Designing a minibinder against the head-to-tail stopper

The target was the head-to-tail stopper, with this sequence: MILDDRPHKLQYLITAPGYEDKNGDYHQGESRWEGDIPCRNVPAGKAEQKQFEDGAVRTYSATIRLDAECREFTVGDRVKLFLSGDIVRECEVKGFHRYQLYAKLWV

The starting minibinder had this sequence: SNHRVSDEDLDELIDILKKIIKIMKDDEDIRNSAKEAIKQSKKIKKSKDIKDYVIKAIFAINYIIDHADDPKMDSIFQSLYFLKKQIIKQFNQ

Here is the predicted structure of the unmutated complex.
């Protein structure tokens, strides 16, 4: 294909629920990376501020365009980007919005 | 060689891009990208060998989509995205 609109890949971190043992001690659930989501990573050039829909002002360094059918993402979720040249970036979600035909993540 | 793009879709694209120019008065970069996409779309309509013009038009359209975050304008950017996908599909056939 001559024009590749989604040249990058994204994984997301899934953490199993925590549990309380017989002694009342809390244990954190296990974490694993999931997914192989085609996406388009757009660097901001430098850190930028934006007021998100929950009213909070957060700094982000890139936006990621995803298919509209993608899973929901929540502020604080962790994602891993697989970019050109075998570059891998781990990021924290700063915002998510689902439009009609695509979705955006701010990281 | 046999790559074609519908004149009707190109005309609709140009109309949407003109609306974006009118609405995005405070964003010179988006307006300039829209003007560039219009220029390349007109070249697509007039030319037999359109590959370079399609690539340039899509690049300019992607700049608009990637940098437009205004929820008030969601419907026009979604229409732009739809036409982009249609043009890519037609070109790749």
């Amino acid at each position: 294909m001559i024009l590749d609109d989604r040249p990058h890949k994204l994984q997301y971190l899934i953490t199993a629920p925590g549990y309380e043992d017989k002694n009342g001690d809390y244990h954190q659930g296990e974490s694993r990376w999931e997914g192989d989501i085609p996406c388009r990573n757009v660097p901001a050039g430098k850190a930028e501020q934006k007021q998100f829909e929950d009213g909070a002002v957060r700094t982000y360094s890139a936006t990621i365009r995803l298919d509209a059918e993608c899973r929901e993402f929540t502020v604080g979720d962790r994602v891993k980007l697989f970019l050109s040249g075998d570059i891998v970036r781990e990021c924290e979600v700063k915002g998510f919005h689902r439009y009609q035909l695509y979705a955006k993540l701010w990281v | 060689s046999n790559h074609r793009v519908s004149d009707e879709d190109l005309d609709e694209l140009i109309d949407i891009l003109k609306k974006i120019i009118k609405i995005m008065k405070d964003d010179e970069d988006i307006r300039n990208s829209a003007k560039e996409a219009i220029k390349q779309s007109k070249k697509i309509k007039k030319s037999k060998d359109i590959k370079d013009y399609v690539i340039k038009a899509i690049f300019a359209i992607n700049y608009i989509i990637d940098h437009a975050d205004d929820p008030k304008m969601d419907s026009i950017f979604q229409s732009l995205y739809f036409l982009k996908k249609q043009i890519i599909k037609q070109f790749n056939q």

Every structure and effect reported here was computed by a prediction model, not measured.

The first candidate replaced D with Y at position 66, in the binder's third helix, and ranked far lower than the starting design, which remained the reference. D66 had formed salt bridges with the target's R40 and R65, rested against V42 and made a backbone hydrogen bond to K104. Tyrosine is bulky and uncharged, so it probably suited these arginines poorly, although the binder could not be placed reliably enough to show its new contacts.

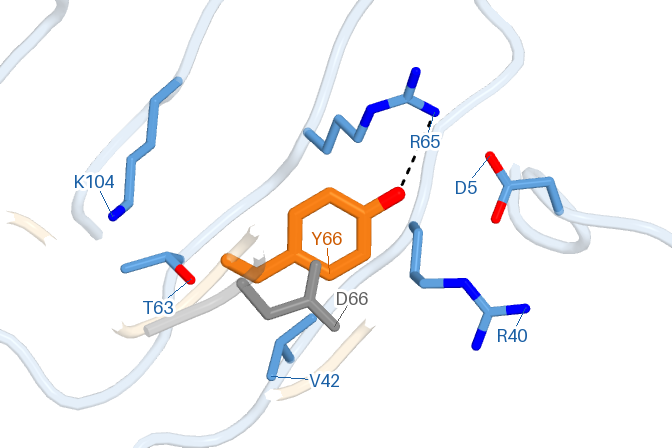
D to Y at binder position 66 near target R40, V42, R65 and K104, with the old side chain gray, the new one orange and target residues blue. Throughout, dashed lines are the polar contacts of just the one model drawn; the text follows the consensus of the predictions, so the two can differ.

The next candidate tried D to I at position 66. It too scored far below the reference and gave no trustworthy arrangement of the complex. Isoleucine is smaller than tyrosine and might have suited the target's V42, but it cannot form salt bridges either. The two results suggested that the negative charge mattered here.

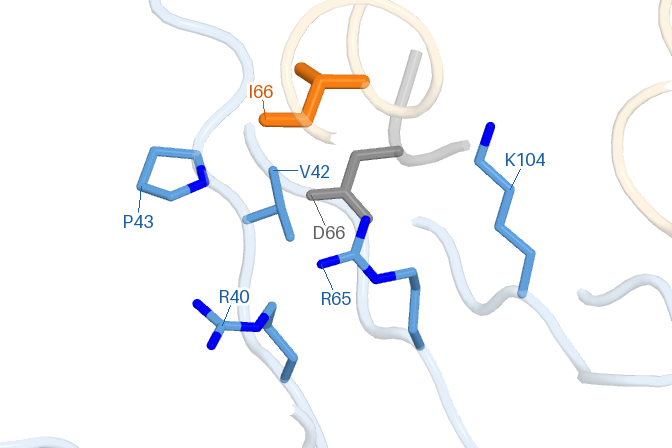
D to I at binder position 66, with target R40, V42, R65 and K104.

I to R at position 58 and N to I at position 62, both in the third helix, were together predicted to be severely damaging and were dropped. I58 had lain against the target's L3, and N62 against its R40. The replacements would put a charge beside a leucine and a hydrophobic group beside an arginine. Either mismatch could have been responsible, but the binder's placement was too uncertain to tell.

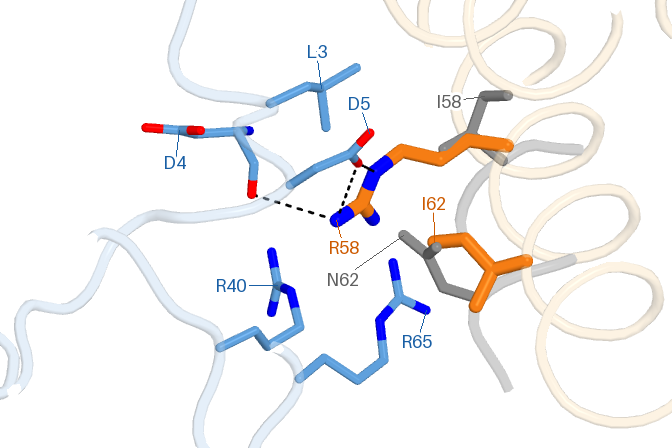
I to R at binder position 58 and N to I at position 62, with target L3, D5, R40 and R65.

With H to Y at position 67 and D to E at position 74, the modelled interface improved, and this candidate became the reference. At the end of the third helix, H67 had only grazed the target's V42 and K104, whereas Y67 settled against V42 and hydrogen-bonded to the backbone of P43. In the fourth helix, the longer E74 kept the charge and the contact with target Y99. The binder's loop residue D69 also switched its salt bridge from target K104 to K50. Neither replacement could be credited separately.

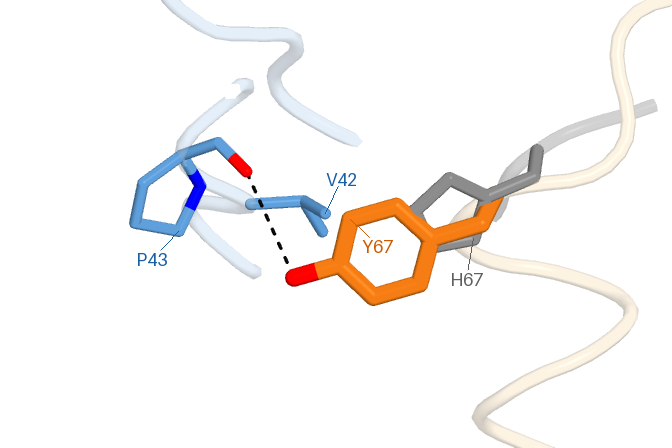
H to Y at binder position 67, with target V42 and P43.

A candidate combining D to K at position 7 with Q to A at position 78 ranked lower and was set aside. Position 7, in the first helix, had no lasting contact with the target in either form. Q78, in the fourth, had lain against target L101 and Y102, hydrogen-bonding to the L101 backbone and to Y102. A78 touched Q100 and L101 without those bonds. New contacts elsewhere, from binder N62 to target D5 and from binder D69 to target Y99 and W106, did not rescue the pair, and the effects of the charge reversal and the shortened side chain could not be separated.

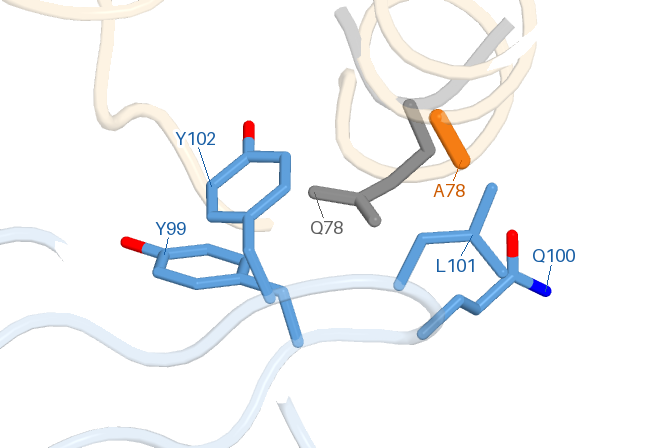
Q to A at binder position 78, with target Q100, L101 and Y102.

Next came Y to G at position 67 and F to S at position 91, and the modelled interface deteriorated sharply. G67 gave up the contacts with target V42 and P43, and binder I65 lost touch with target R65. Position 91, in the fourth helix, only brushed the target's N-terminal residues before and after. Glycine tends to destabilize helices and serine removes much hydrophobic surface, so either may have unsettled the binder itself. Neither was kept.

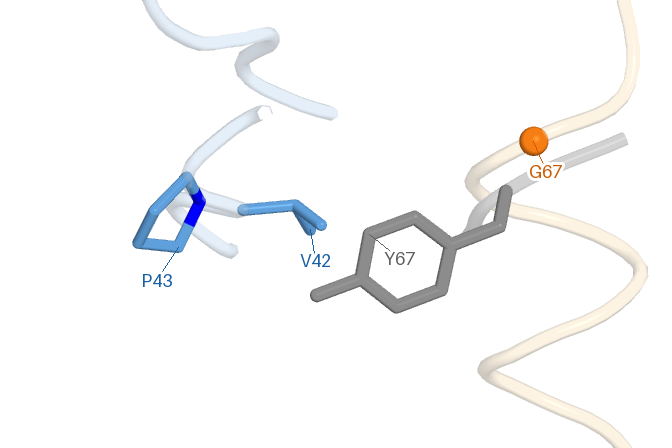
Y to G at binder position 67, with target V42 and P43.

V to L at position 54 and N to Q at position 62 gave a candidate that scored below the reference, which stayed in place. Both longer side chains reached more of the target from the third helix. L54 met I2, where valine had only skimmed L3, and Q62 added L3 to the existing R40 contact. Binder Y81 gained a hydrogen bond to target D5, while binder I65 parted from target R65. These contacts did not readily explain the decline.

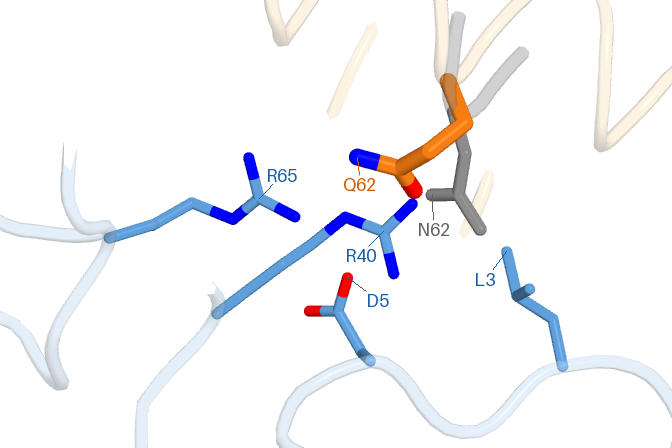
N to Q at binder position 62, with target L3, D5, R40 and R65.

The following candidate carried Y to H at position 67, restoring the original residue, and K to M at position 85. The predicted effect was positive, and it became the reference, with E74 retained. H67 made only glancing contacts in place of the tyrosine's packing and hydrogen bond. In the fourth helix, K85 had sat near the target's similarly charged R6, whereas neutral M85 lay against target D5. Binder N62 gained hydrogen bonds to target D5 and R65, and binder I88 also reached D5, though binder I65 lost its R65 contact. Relief of charge repulsion was a plausible cause, but it was not isolated.

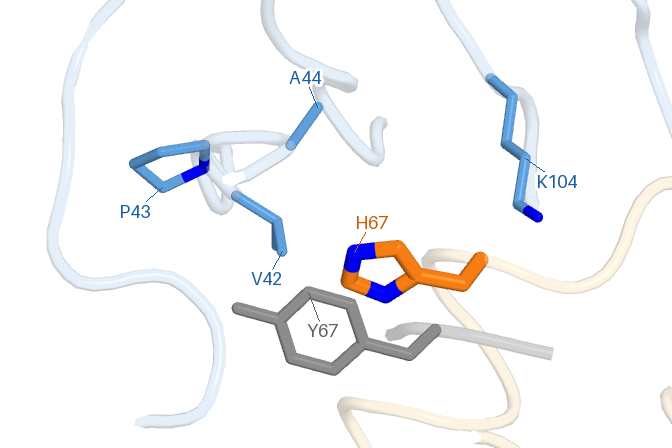
Y to H at binder position 67, with target V42, P43 and K104.

F to Y at position 82 was predicted to be tolerated, ranking about level with the reference, and was not adopted. Both rings made only marginal contact with the target's L101 from the fourth helix, so the added hydroxyl apparently had little to act on. Binder K51 and N92 picked up target M1 and I2, respectively, without evident benefit.

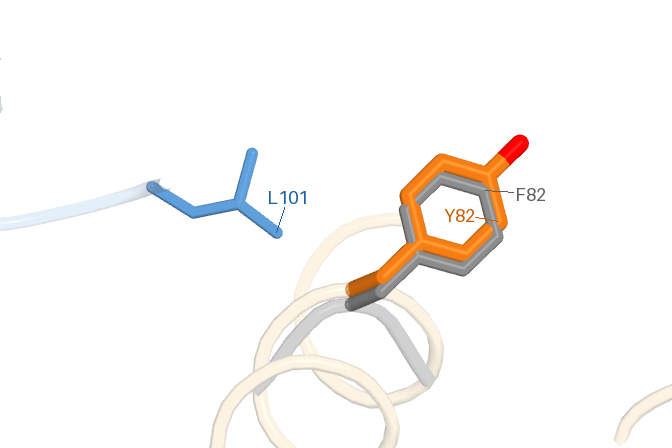
F to Y at binder position 82, with target L101.

The pairing of I to K at position 55 with Y to N at position 81 ranked far lower and was discarded. Y81, in the fourth helix, had spread across the target's R65, L101 and Y102, but the small, polar N81 reached only Y102. In the third helix, K55 met target M1, where isoleucine had scarcely touched L3. Losing the broad aromatic surface seemed a likely cost, although the new charge at position 55 may have contributed.

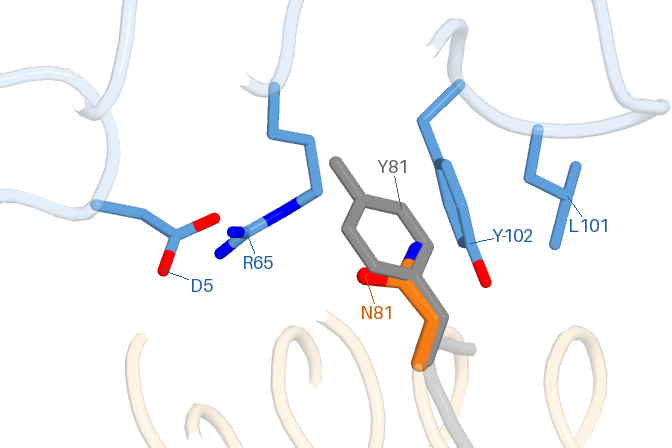
Y to N at binder position 81, with target R65, L101 and Y102.

For Y to W at position 81 with F to L at position 91, the predicted effect was negative, and the reference stood. W81 kept the tyrosine's target partners, R65, L101 and Y102. F91 lay against target I2 and L3 in this reference, while L91 lay against M1 and L3, and binder K51, V54 and I88 gained contacts on that same stretch. The larger ring or the smaller leucine may have fitted less well, but the contacts alone did not show why.

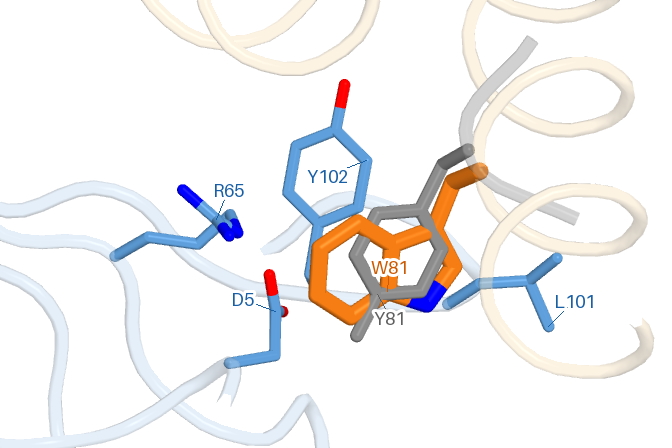
Y to W at binder position 81, with target R65, L101 and Y102.

A single replacement, K to E at position 84 in the fourth helix, scored below the reference and was not kept. K84 had formed a salt bridge with the target's D5 while sitting near its positive R65. E84 reversed this arrangement, bridging to R65 and facing the like charge of D5. Binder N62 and I88 also lost their contacts with D5, which suggested that complementing the aspartate was the more useful role for this position.

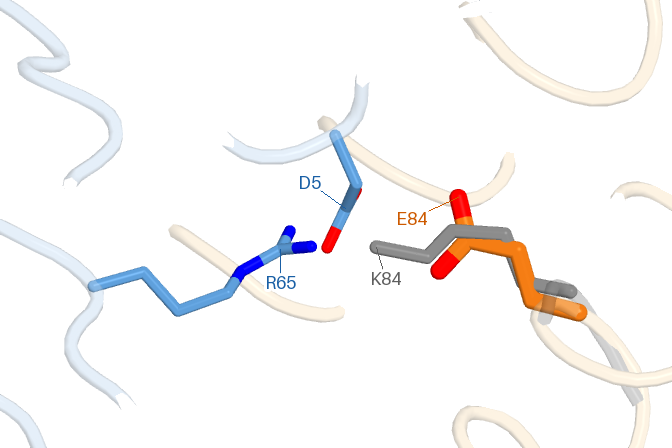
K to E at binder position 84, with target D5 and R65.

H to N at position 67 together with M to F at position 85 was predicted to be strongly damaging, leaving the reference unchanged. N67, like the histidine, hardly engaged the target's V42 and K104. F85 lost the methionine's contact with target D5 and found no consistent partner. A rigid ring may not fit where a flexible chain did, and asparagine may have altered the helix end, but such modest contact changes did not account for so large a drop.

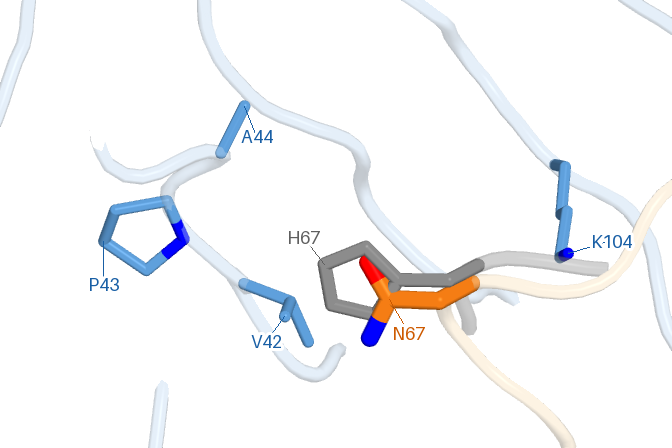
H to N at binder position 67, with target V42, P43 and K104.

D to Y at position 66 was then tried on the current reference. The modelled interface again deteriorated greatly, and the replacement was rejected. This time its contacts could be read: Y66 lay against the target's V42, A44 and T63 and kept the backbone hydrogen bond to K104. The salt bridge to R65 and a backbone hydrogen bond to T63 were gone, as was the bond from binder N62 to target D5. Extra packing appeared to be no substitute for the charge.

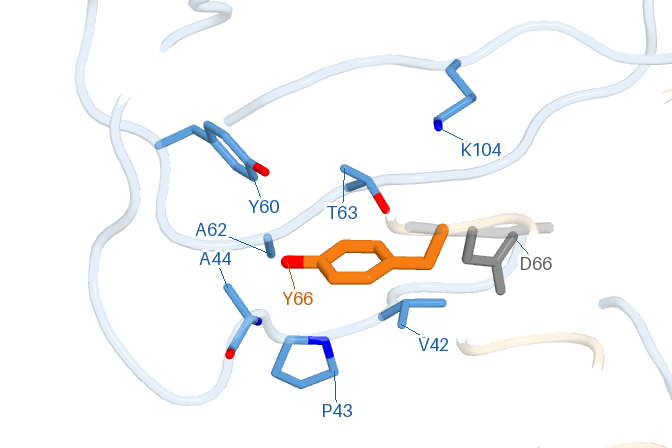
D to Y at binder position 66, with target V42, A44, T63 and K104.

Q to A at position 78, now on its own, was predicted to be advantageous, and this candidate became the reference. Alanine kept the contacts with target Q100 and L101 while giving up Y102 and the glutamine's hydrogen bonds. Binder E74 gained a hydrogen bond to the backbone of target Q100, and binder N92 met target I2. A small, helix-favoring residue may have let the fourth helix sit more comfortably against this loop. The earlier decline with A78 could therefore have come from the accompanying K7, or from that design's different residues at positions 67 and 85.

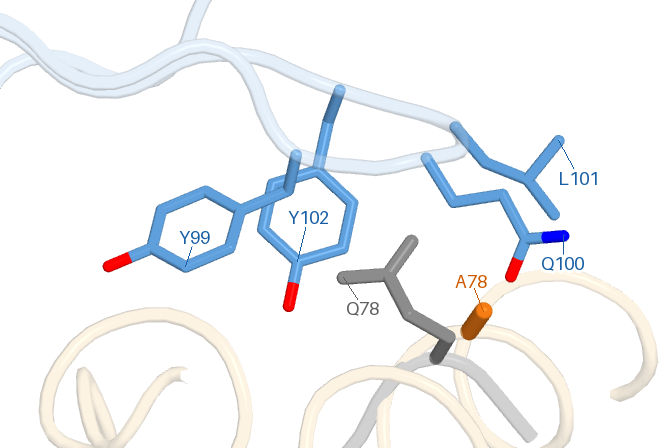
Q to A at binder position 78, with target Y99, Q100, L101 and Y102.

With S to A at position 79, the modelled interface was essentially unchanged, and the serine stayed. Although next to A78 in the fourth helix, neither residue held a contact with the target, which probably explained the lack of effect.

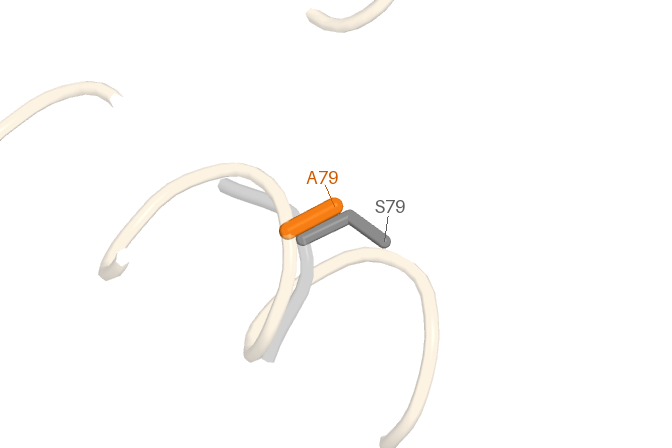
S to A at binder position 79, with no target residue near enough to be drawn.

The best design overall thus carried D to E at position 74, Q to A at position 78 and K to M at position 85. It ranked far higher than the start, and its interface was predicted with confidence.

Its sequence was: SNHRVSDEDLDELIDILKKIIKIMKDDEDIRNSAKEAIKQSKKIKKSKDIKDYVIKAIFAINYIIDHADDPKMESIFASLYFLKMQIIKQFNQ

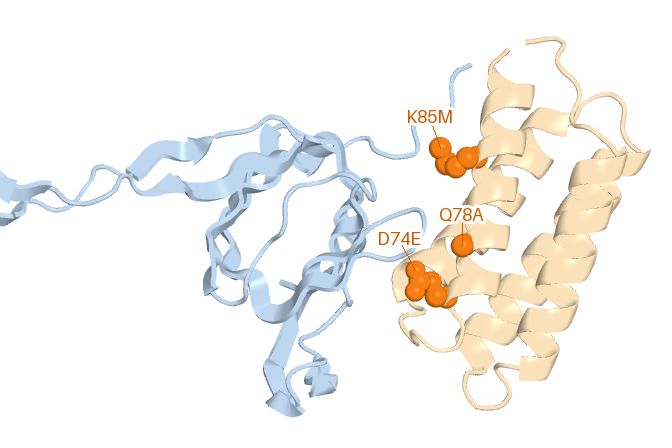
The whole final complex, with the target pale blue, the binder pale orange and the side chains that differ from the start as orange spheres.

The predictions favored a binder that met this target with its third and fourth helices. On the third, the clearest preference was for aspartate at position 66, facing the target's R40 and R65. Beside it, a short polar N62 hydrogen-bonded to target D5 and R65, a hydrophobic I65 covered target Y102, and binder positions 65, 66 and 68 made backbone hydrogen bonds to target K104.

On the fourth helix, the predictions favored a small alanine at position 78 against target Q100 and L101, tyrosine at 81 across target R65, L101 and Y102, and a positive lysine at 84 paired with target D5. Glutamate at 74 and neutral methionine at 85 belonged to advantageous pairs but were never tested alone. Binder K51, I55, F91 and N92 covered the target's M1, I2 and L3.

The predictions argued against tyrosine or isoleucine at binder position 66 and a negative charge at 84. Less certainly, because these came in pairs, they disfavored a charge at 58, a hydrophobic or longer residue at 62, glycine or asparagine at 67, and replacing the rings at 81 and 91. Across these candidates, matching charge and size appeared to matter more than simply adding contacts.